The binder described here covers a run of neighbouring β-strands on its target, with part of a nearby helix at the margin of the site. The target is the lipopolysaccharide export protein LptA from Taylorella, and the binder is a minibinder of 64 residues. LptA proteins help carry lipopolysaccharide across the periplasm to the outer membrane. Nobody measured binding: the structures and the effects reported below are all output of a structure prediction model.

Target sequence, LptA: MKLRFNKFVFATLLFAGIAKGQSLGDLMKSQQNKNEEEPKTTILSDSLQYNNNTKATVFSGNVILQRGSMKLLADELRVSEKPDGTQTGTAIVNGDRKVELYNERLDLYELLKGTSKTAIYDGKTERVFLRGDAVITRSICGTVVDSIRGEEIIFDNAKSTYRANRSKTDRVRSVLQPRSKEDKAVEECRKKYNSKPMPSTLNIKDDSN

Binder sequence at the start: MAEKITIIVRLQSEKELRRLIRLARKNPSAQIAVFPDRPVKLTITSKEFAELMEAYGEELERES

The two are predicted to dock like this:
Amino acid sequence: MKLRFNKFVFATLLFAGIAKGQSLGDLMKSQQNKNEEEPKTTILSDSLQYNNNTKATVFSGNVILQRGSMKLLADELRVSEKPDGTQTGTAIVNGDRKVELYNERLDLYELLKGTSKTAIYDGKTERVFLRGDAVITRSICGTVVDSIRGEEIIFDNAKSTYRANRSKTDRVRSVLQPRSKEDKAVEECRKKYNSKPMPSTLNIKDDSN
Amino acid sequence: MAEKITIIVRLQSEKELRRLIRLARKNPSAQIAVFPDRPVKLTITSKEFAELMEAYGEELERES
């Protein structure tokens, strides 16, 4: 990235305190720590474009949308503003890839992982609509304790809850493990971490470096 | 009431970087940082970002 630094250096002075060689991963960690006080939406990507016909901002390449403990991963995210000033986003993947959703509740030793063909993010409600062969699995301390599959699964980021939408022709399929399996997994991590929260289990590379 | 968002993008060219910085500076509340060996971080309200990206798109059209 060679630049005409004369003018750029002046702009950088406004943020001199933060221009310290940090990776995108470090920035995500900092943003995650701030989520407890005042959650912010963070969008990472390899490129940025604008579509004048749809009036949408197009984020492309290794896209990560983060809000609170939720992360949504895709190849492309199209973001537009609704008339009420709130945002909506459409997450898309190439080929046989899947959109991925992650949510961790570290104090509960819980990881939610969702996959689907596409996803819609509604910024007003903080809901993610996973569409097309949608699956969410819930794991406690690395042990899968639930799964749910359907045509559409809605993740509510504000409540950290999820539900499958009913279709006219397809039933929601869920697999629940015995409660003793979940209780054993909780106890495993409670002992491992001395009843403190587990560290994040996600190893998401942002390609910033 | 516009919500703040943070955009972190690895810009592909010097031209794109200058455009983003110039347009971001039109919004006095926007915060922009350029990291060595890293993408640009922009913190801005969602309303101001939508306006910024509309102007960004207009510039792209005039160049094509």

In the starting model, the binder's first strand lay along target residues Thr41 to Ser45. The backbones of binder Thr6, Ile8 and Arg10 hydrogen-bonded with the target backbone there, while Ile7 packed against target Ile43 and Phe59. Binder Glu3 formed a salt bridge with target Arg67, and Arg10 formed one with target Asp46. The binder's second helix added Phe49 and Met53, which packed over target Thr57, Phe59, Leu48 and Tyr50. Near its end, Gly57 and Glu61 hydrogen-bonded to target Asn52. In each round below, substitutions were made in the incumbent, the best design up to that point.

### Round 1: Arg25 to Glu and Ala33 to Ser

Arg25 sat on the binder's first helix and Ala33 on its second strand. Neither had a lasting contact with the target. The paired substitutions reversed a charge at the first position and added a small polar group at the second. Predicted affinity was essentially unchanged, and the starting design remained the incumbent. Glu25 and Ser33 also lacked lasting target contacts, which probably explains the small effect. The pose shifted a little, bringing binder Val9 against target Ser47.

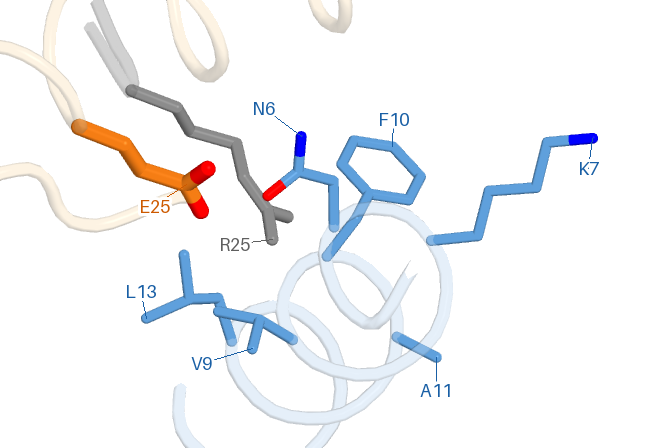
Close-up of Arg25 to Glu with target residues Asn6, Lys7, Val9, Phe10, Ala11 and Leu13; the old side chain is gray, the new one orange and the target blue. Each close-up shows one of several predicted models, with close polar atoms joined by dashes; the description keeps to bonds found in a majority of the models.

### Round 2: Ile7 to Val and Glu61 to His

Ile7, on the first strand, packed against target Ile43 and Phe59. Glu61, on the second helix, hydrogen-bonded to target Asn52 and packed against it. The model gave the double variant about the same likelihood of binding as the incumbent, which was kept. Val7 still met Phe59 but no longer Ile43, and His61 only grazed Asn52. The shifted pose also left binder Glu3 near target Glu38, an unfavorable pairing of like charges. These losses would suggest a weaker design, so the contacts do not account for the even result.

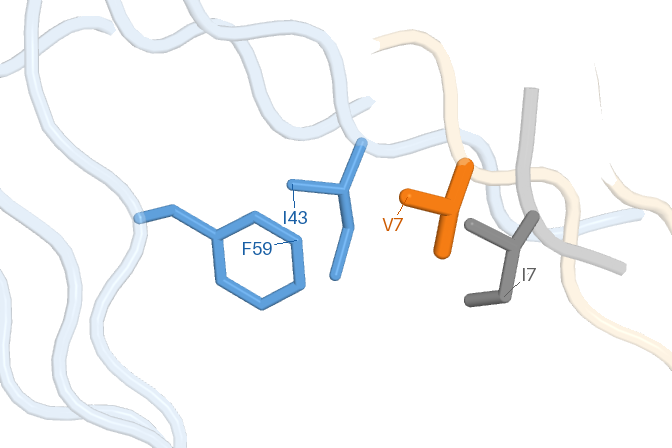
Close-up of Ile7 to Val with target residues Ile43 and Phe59.

### Round 3: Leu17 to Val

Leu17, on the first helix, had no lasting contact with the target, and Val is a slightly smaller hydrophobic residue. The variant came out level with the incumbent in the prediction and was not carried forward. Val17 made no lasting target contact either. Elsewhere, binder Glu54 now packed on target Tyr50 and formed a salt bridge with target Lys55, but these gains brought no predicted advantage. The substitution was mild and away from the contacts, which may be why so little changed.

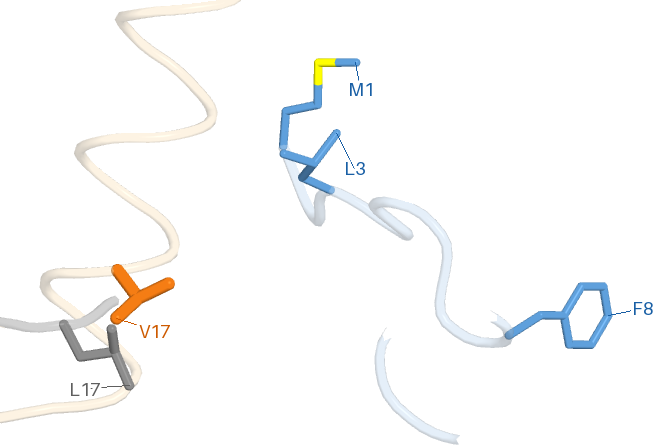
Close-up of Leu17 to Val with target residues Met1, Leu3 and Phe8.

### Round 4: Ile32 to Val

Ile32 belonged to the binder's second strand and had no lasting contact with the target. Val removes one carbon while keeping the side chain hydrophobic. The substitution was predicted to strengthen binding, and Val32 was carried forward in the new incumbent. Val32 did not touch the target in any lasting way, and Ile7 lost its packing on target Ile43 as the pose moved. The contacts therefore do not explain the gain; an indirect effect through the binder's own packing is possible but was not shown.

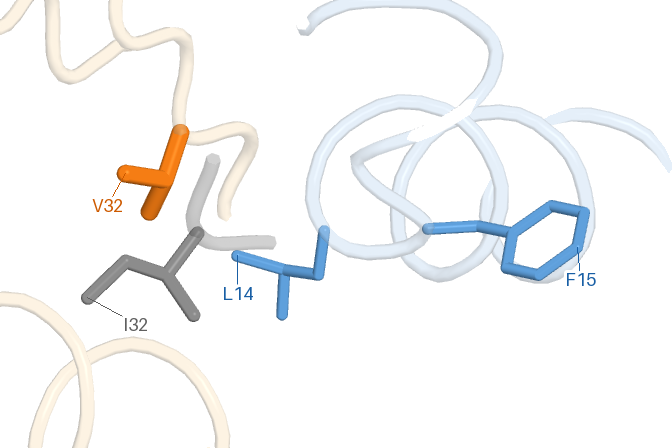
Close-up of Ile32 to Val with target residues Leu14 and Phe15.

### Round 5: Lys4 to Met

Lys4, at the start of the first strand, packed against target Pro39. Met exchanges its charge for a flexible hydrophobic chain. By the model, the variant was neither more nor less likely to bind than the incumbent, which stood. Met4 made only slight contact with target Lys40 and Thr41. Ile7 regained target Ile43 and Glu61 regained its hydrogen bond to Asn52, while Ile5 lost its packing on Thr41. Gains and losses may simply have offset one another.

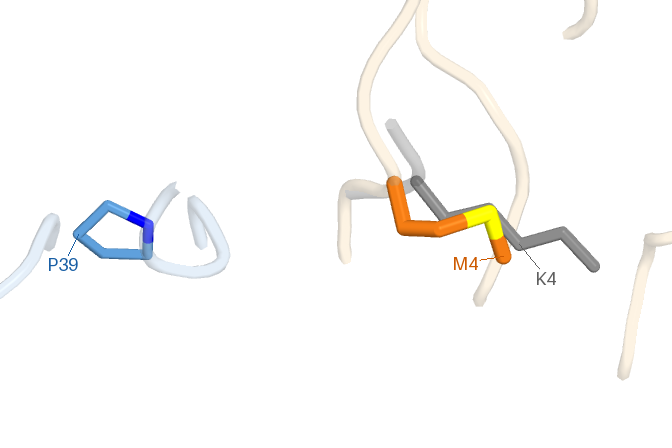
Close-up of Lys4 to Met with target residue Pro39.

### Round 6: Ile7 to Val

This round made the Ile7 substitution alone, in the incumbent carrying Val32. There, Ile7 packed on target Phe59. The variant came out behind in the prediction, so Ile7 was retained. Val7 still packed on Phe59, and the listed contacts do not separate the two designs. One modest inference is that the smaller side chain filled the hydrophobic site less well. The same change had made no clear difference in Round 2, but there it was paired with His61 in another background.

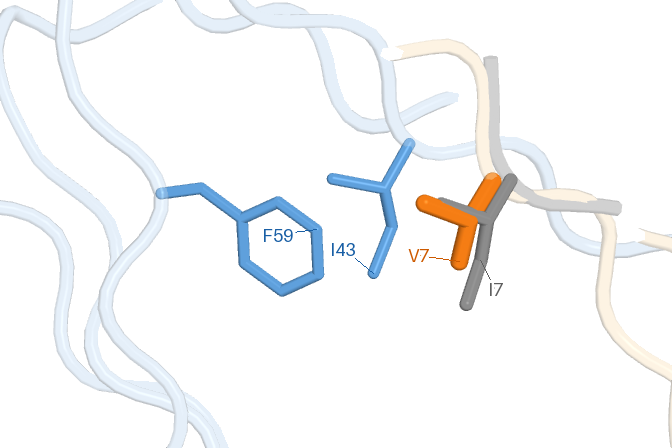
Close-up of Ile7 to Val, made alone, with target residues Ile43 and Phe59.

### Round 7: Pro28 to Ala and Lys41 to Gln

Pro28 lay in a loop and Lys41 on the third strand, neither in lasting contact with the target. Together, the substitutions removed a rigid proline and a positive charge. Predicted affinity fell, and both original residues stayed. Ala28 gained no lasting contact, and Gln41 only brushed target Leu27. The contacts do not explain the drop. Losing proline's rigidity could have loosened the loop, but the two changes were never tested apart.

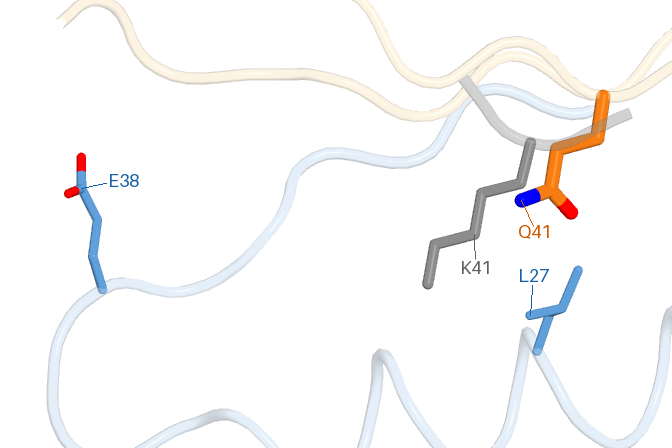
Close-up of Lys41 to Gln with target residues Leu27 and Glu38.

### Round 8: Lys4 to Met and Asn27 to Met

Met4 returned, now joined by a substitution at Asn27, a loop residue without lasting target contact. Lys4 again began against target Pro39. The pair came out ahead in the prediction, and both Met4 and Met27 entered the incumbent. Met4 just reached target Lys40 and Thr41, while Met27 made no lasting contact. Ile7 packed on target Ile43 again, and Ile5 lost Thr41. Since Met4 alone had been neutral, Met27 or the combination may have mattered, but the contacts give no reason.

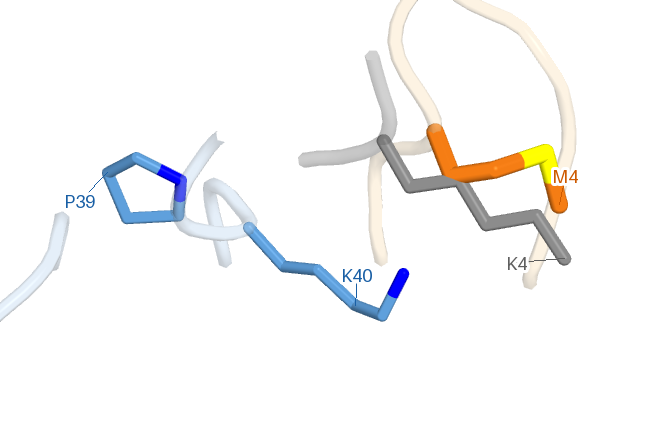
Close-up of Lys4 to Met, from the double substitution, with target residues Pro39 and Lys40.

### Round 9: Ile7 to Phe and Glu54 to Phe

Ile7 packed on target Ile43 and Phe59, and Glu54, on the second helix, lightly touched Tyr50 and Lys55. Both became the large aromatic Phe. The double variant was predicted to bind far more weakly, and the incumbent was kept. Phe7 still packed on Ile43 and Phe59, while Phe54 kept only a light touch on Tyr50. Binder Glu16 also lost a hydrogen bond to target Gln49. The added bulk may have fitted poorly, but the round cannot assign the loss to either position.

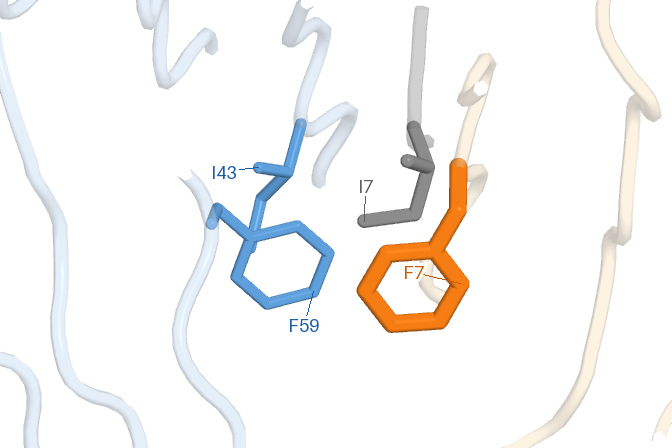
Close-up of Ile7 to Phe with target residues Ile43 and Phe59.

### Round 10: Ser46 to Thr and Ala50 to Ser

These positions lie one turn apart on the second helix. Ser46 lightly touched target Gln87, and Ala50 had no lasting target contact. With both substitutions, the design was more likely to bind, by the model, and Thr46 and Ser50 were carried forward. Thr46 packed on Gln87 and hydrogen-bonded to it through its backbone, and Ser50 formed another hydrogen bond to Gln87. Polar contacts suit this polar residue, a plausible reason for the gain, though neither change was isolated. Ile5 also packed on Thr41 and Ile43, and Ile8 on Leu27.

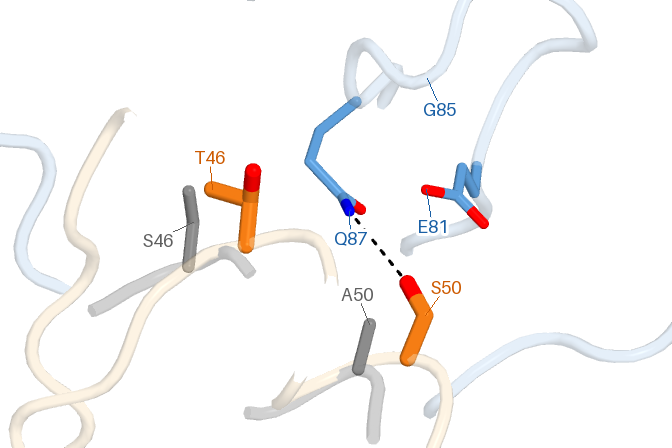
Close-up of Ser46 to Thr and Ala50 to Ser with target residues Glu81, Gly85 and Gln87.

### Round 11: Ile5 to Asn and Arg25 to Lys

Ile5, on the first strand, packed on target Thr41 and Ile43. Arg25 had no lasting target contact, and Lys would preserve its positive charge. Predicted affinity fell sharply, and neither substitution was kept. The model did not place this variant reliably, so its new contacts cannot be described. Polar Asn is a poor match for the hydrophobic site held by Ile5 and is the likelier cause, but the two changes were not separated.

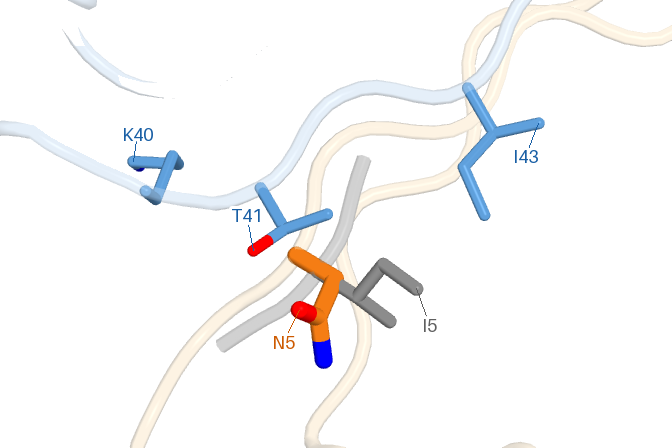
Close-up of Ile5 to Asn, laid onto the earlier design's pose, with target residues Lys40, Thr41 and Ile43.

### Round 12: Val9 to Ala

Val9, on the first strand, packed on target Leu48 and Phe59. Ala cuts its side chain to a single methyl group. The substitution was predicted to strengthen binding, and Ala9 joined the incumbent. Ala9 packed on Ser47 instead. Next to it, Arg10 gained backbone hydrogen bonds with target Asp46 and Leu48, and Gln12 packed on Gln49. Gln12 lost a hydrogen bond to the backbone of Asp46, and Phe49 lost Phe59. The smaller residue may have made room for the new strand pairing.

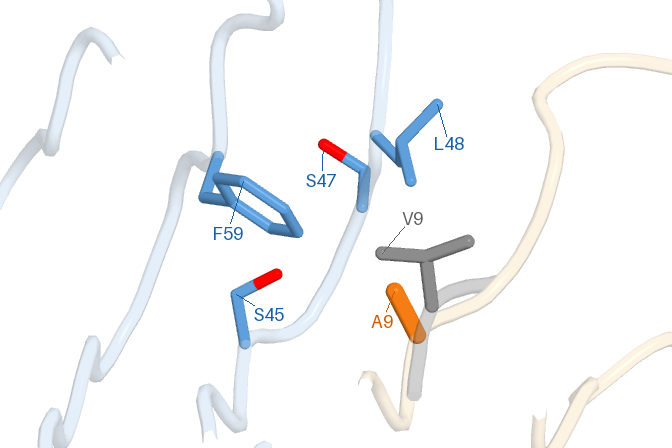
Close-up of Val9 to Ala with target residues Ser45, Ser47, Leu48 and Phe59.

### Round 13: Glu3 to Asp and Glu61 to Asp

Glu3 held its salt bridge with target Arg67, while Glu61 only lightly touched Asn52. Both were shortened by one carbon without loss of charge. No real change in predicted affinity followed, and the incumbent stood. Asp3 kept the salt bridge, Asp61 hydrogen-bonded to Asn52, and binder Leu60 packed on Tyr50. Conservation of charge probably accounts for the similar behavior at Arg67.

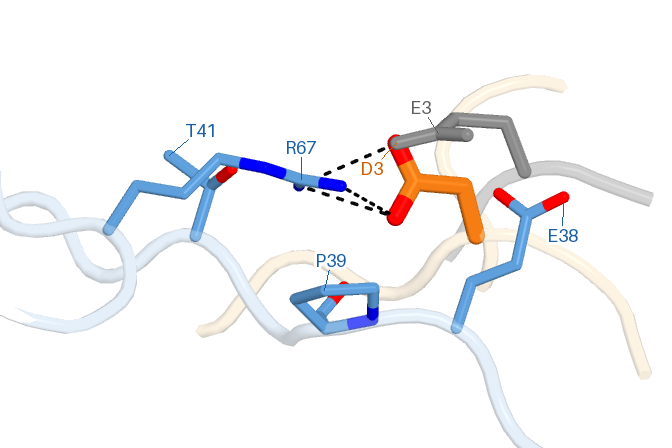
Close-up of Glu3 to Asp with target residues Glu38, Pro39, Thr41 and Arg67.

### Round 14: Glu54 to Leu and Tyr56 to Phe

On the second helix, Glu54 lightly touched target Tyr50, and Tyr56 packed on the same residue. The pair ran even with the incumbent in the prediction and was not adopted. Leu54 touched Tyr50 and Lys55 only lightly, while Phe56 still packed on Tyr50. The aromatic ring was preserved, so the hydroxyl of Tyr56 may matter little here. The backbone of Met27 also gained a hydrogen bond to target Lys7, without a predicted benefit.

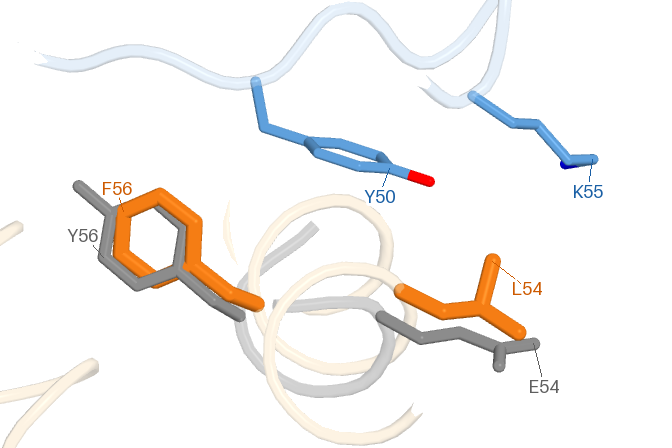
Close-up of Tyr56 to Phe and Glu54 to Leu with target residues Tyr50 and Lys55.

### Round 15: Val34 to Thr and Glu54 to Leu

Val34, on the second strand, had no lasting target contact, and Glu54 again lightly touched Tyr50. The model predicted binding on a par with the incumbent, which was retained. Thr34 made no lasting contact, and Leu54 again touched Tyr50 and Lys55 only lightly. Arg10 newly packed on target Leu24. With so little change at either substituted position, a neutral result is unsurprising.

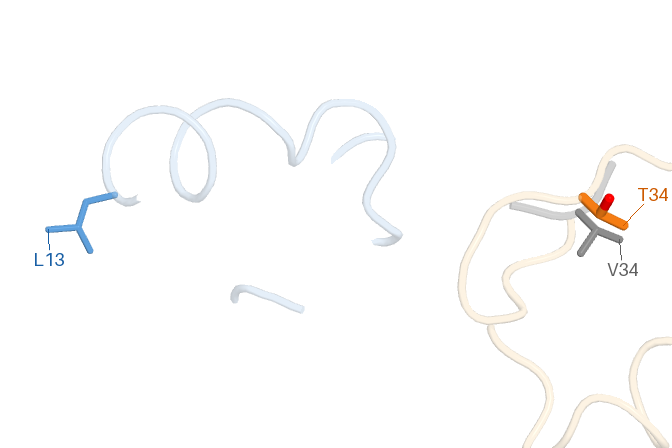
Close-up of Val34 to Thr with target residue Leu13.

### The final design

The best design overall was the incumbent from Round 12. It carries Met4, Ala9, Met27, Val32, Thr46 and Ser50, and its predicted affinity is far higher than that of the starting design.

Final binder sequence: MAEMITIIARLQSEKELRRLIRLARKMPSAQVAVFPDRPVKLTITTKEFSELMEAYGEELERES

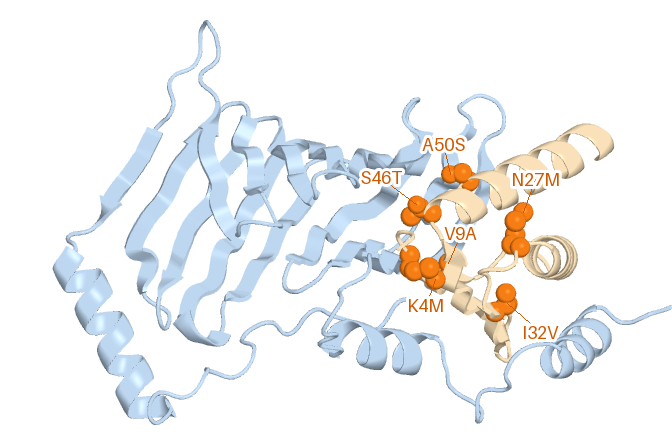
The whole final complex, with the target pale blue, the binder pale orange and the side chains that differ from the start shown as orange spheres.

### What this target wants from a binder

The predictions favor a binder strand paired with target residues Thr41 to Leu48 through backbone hydrogen bonds from Thr6, Ile8 and Arg10. Along it, position 7 favored Ile: Val alone was predicted to be weaker, and Phe did far worse alongside Phe54. Position 5 appears to need a hydrophobic residue, although Asn was tried only with Lys25. Position 9 favored small Ala over Val.

On the second helix, Phe49, Met53 and an aromatic residue at position 56 cover target Thr57 and Tyr50. Thr46 and Ser50 together supply polar contacts to Gln87. An acidic residue at position 3 suits Arg67, and Glu or Asp served about equally in a paired test.

Contacts did not explain everything. Val32 helped without touching the target, as did the Met4 and Met27 pair, while changing Pro28 and Lys41 together hurt. The predictions therefore favor care with positions outside the interface, and they advise against polar groups at position 5 or added bulk at position 7.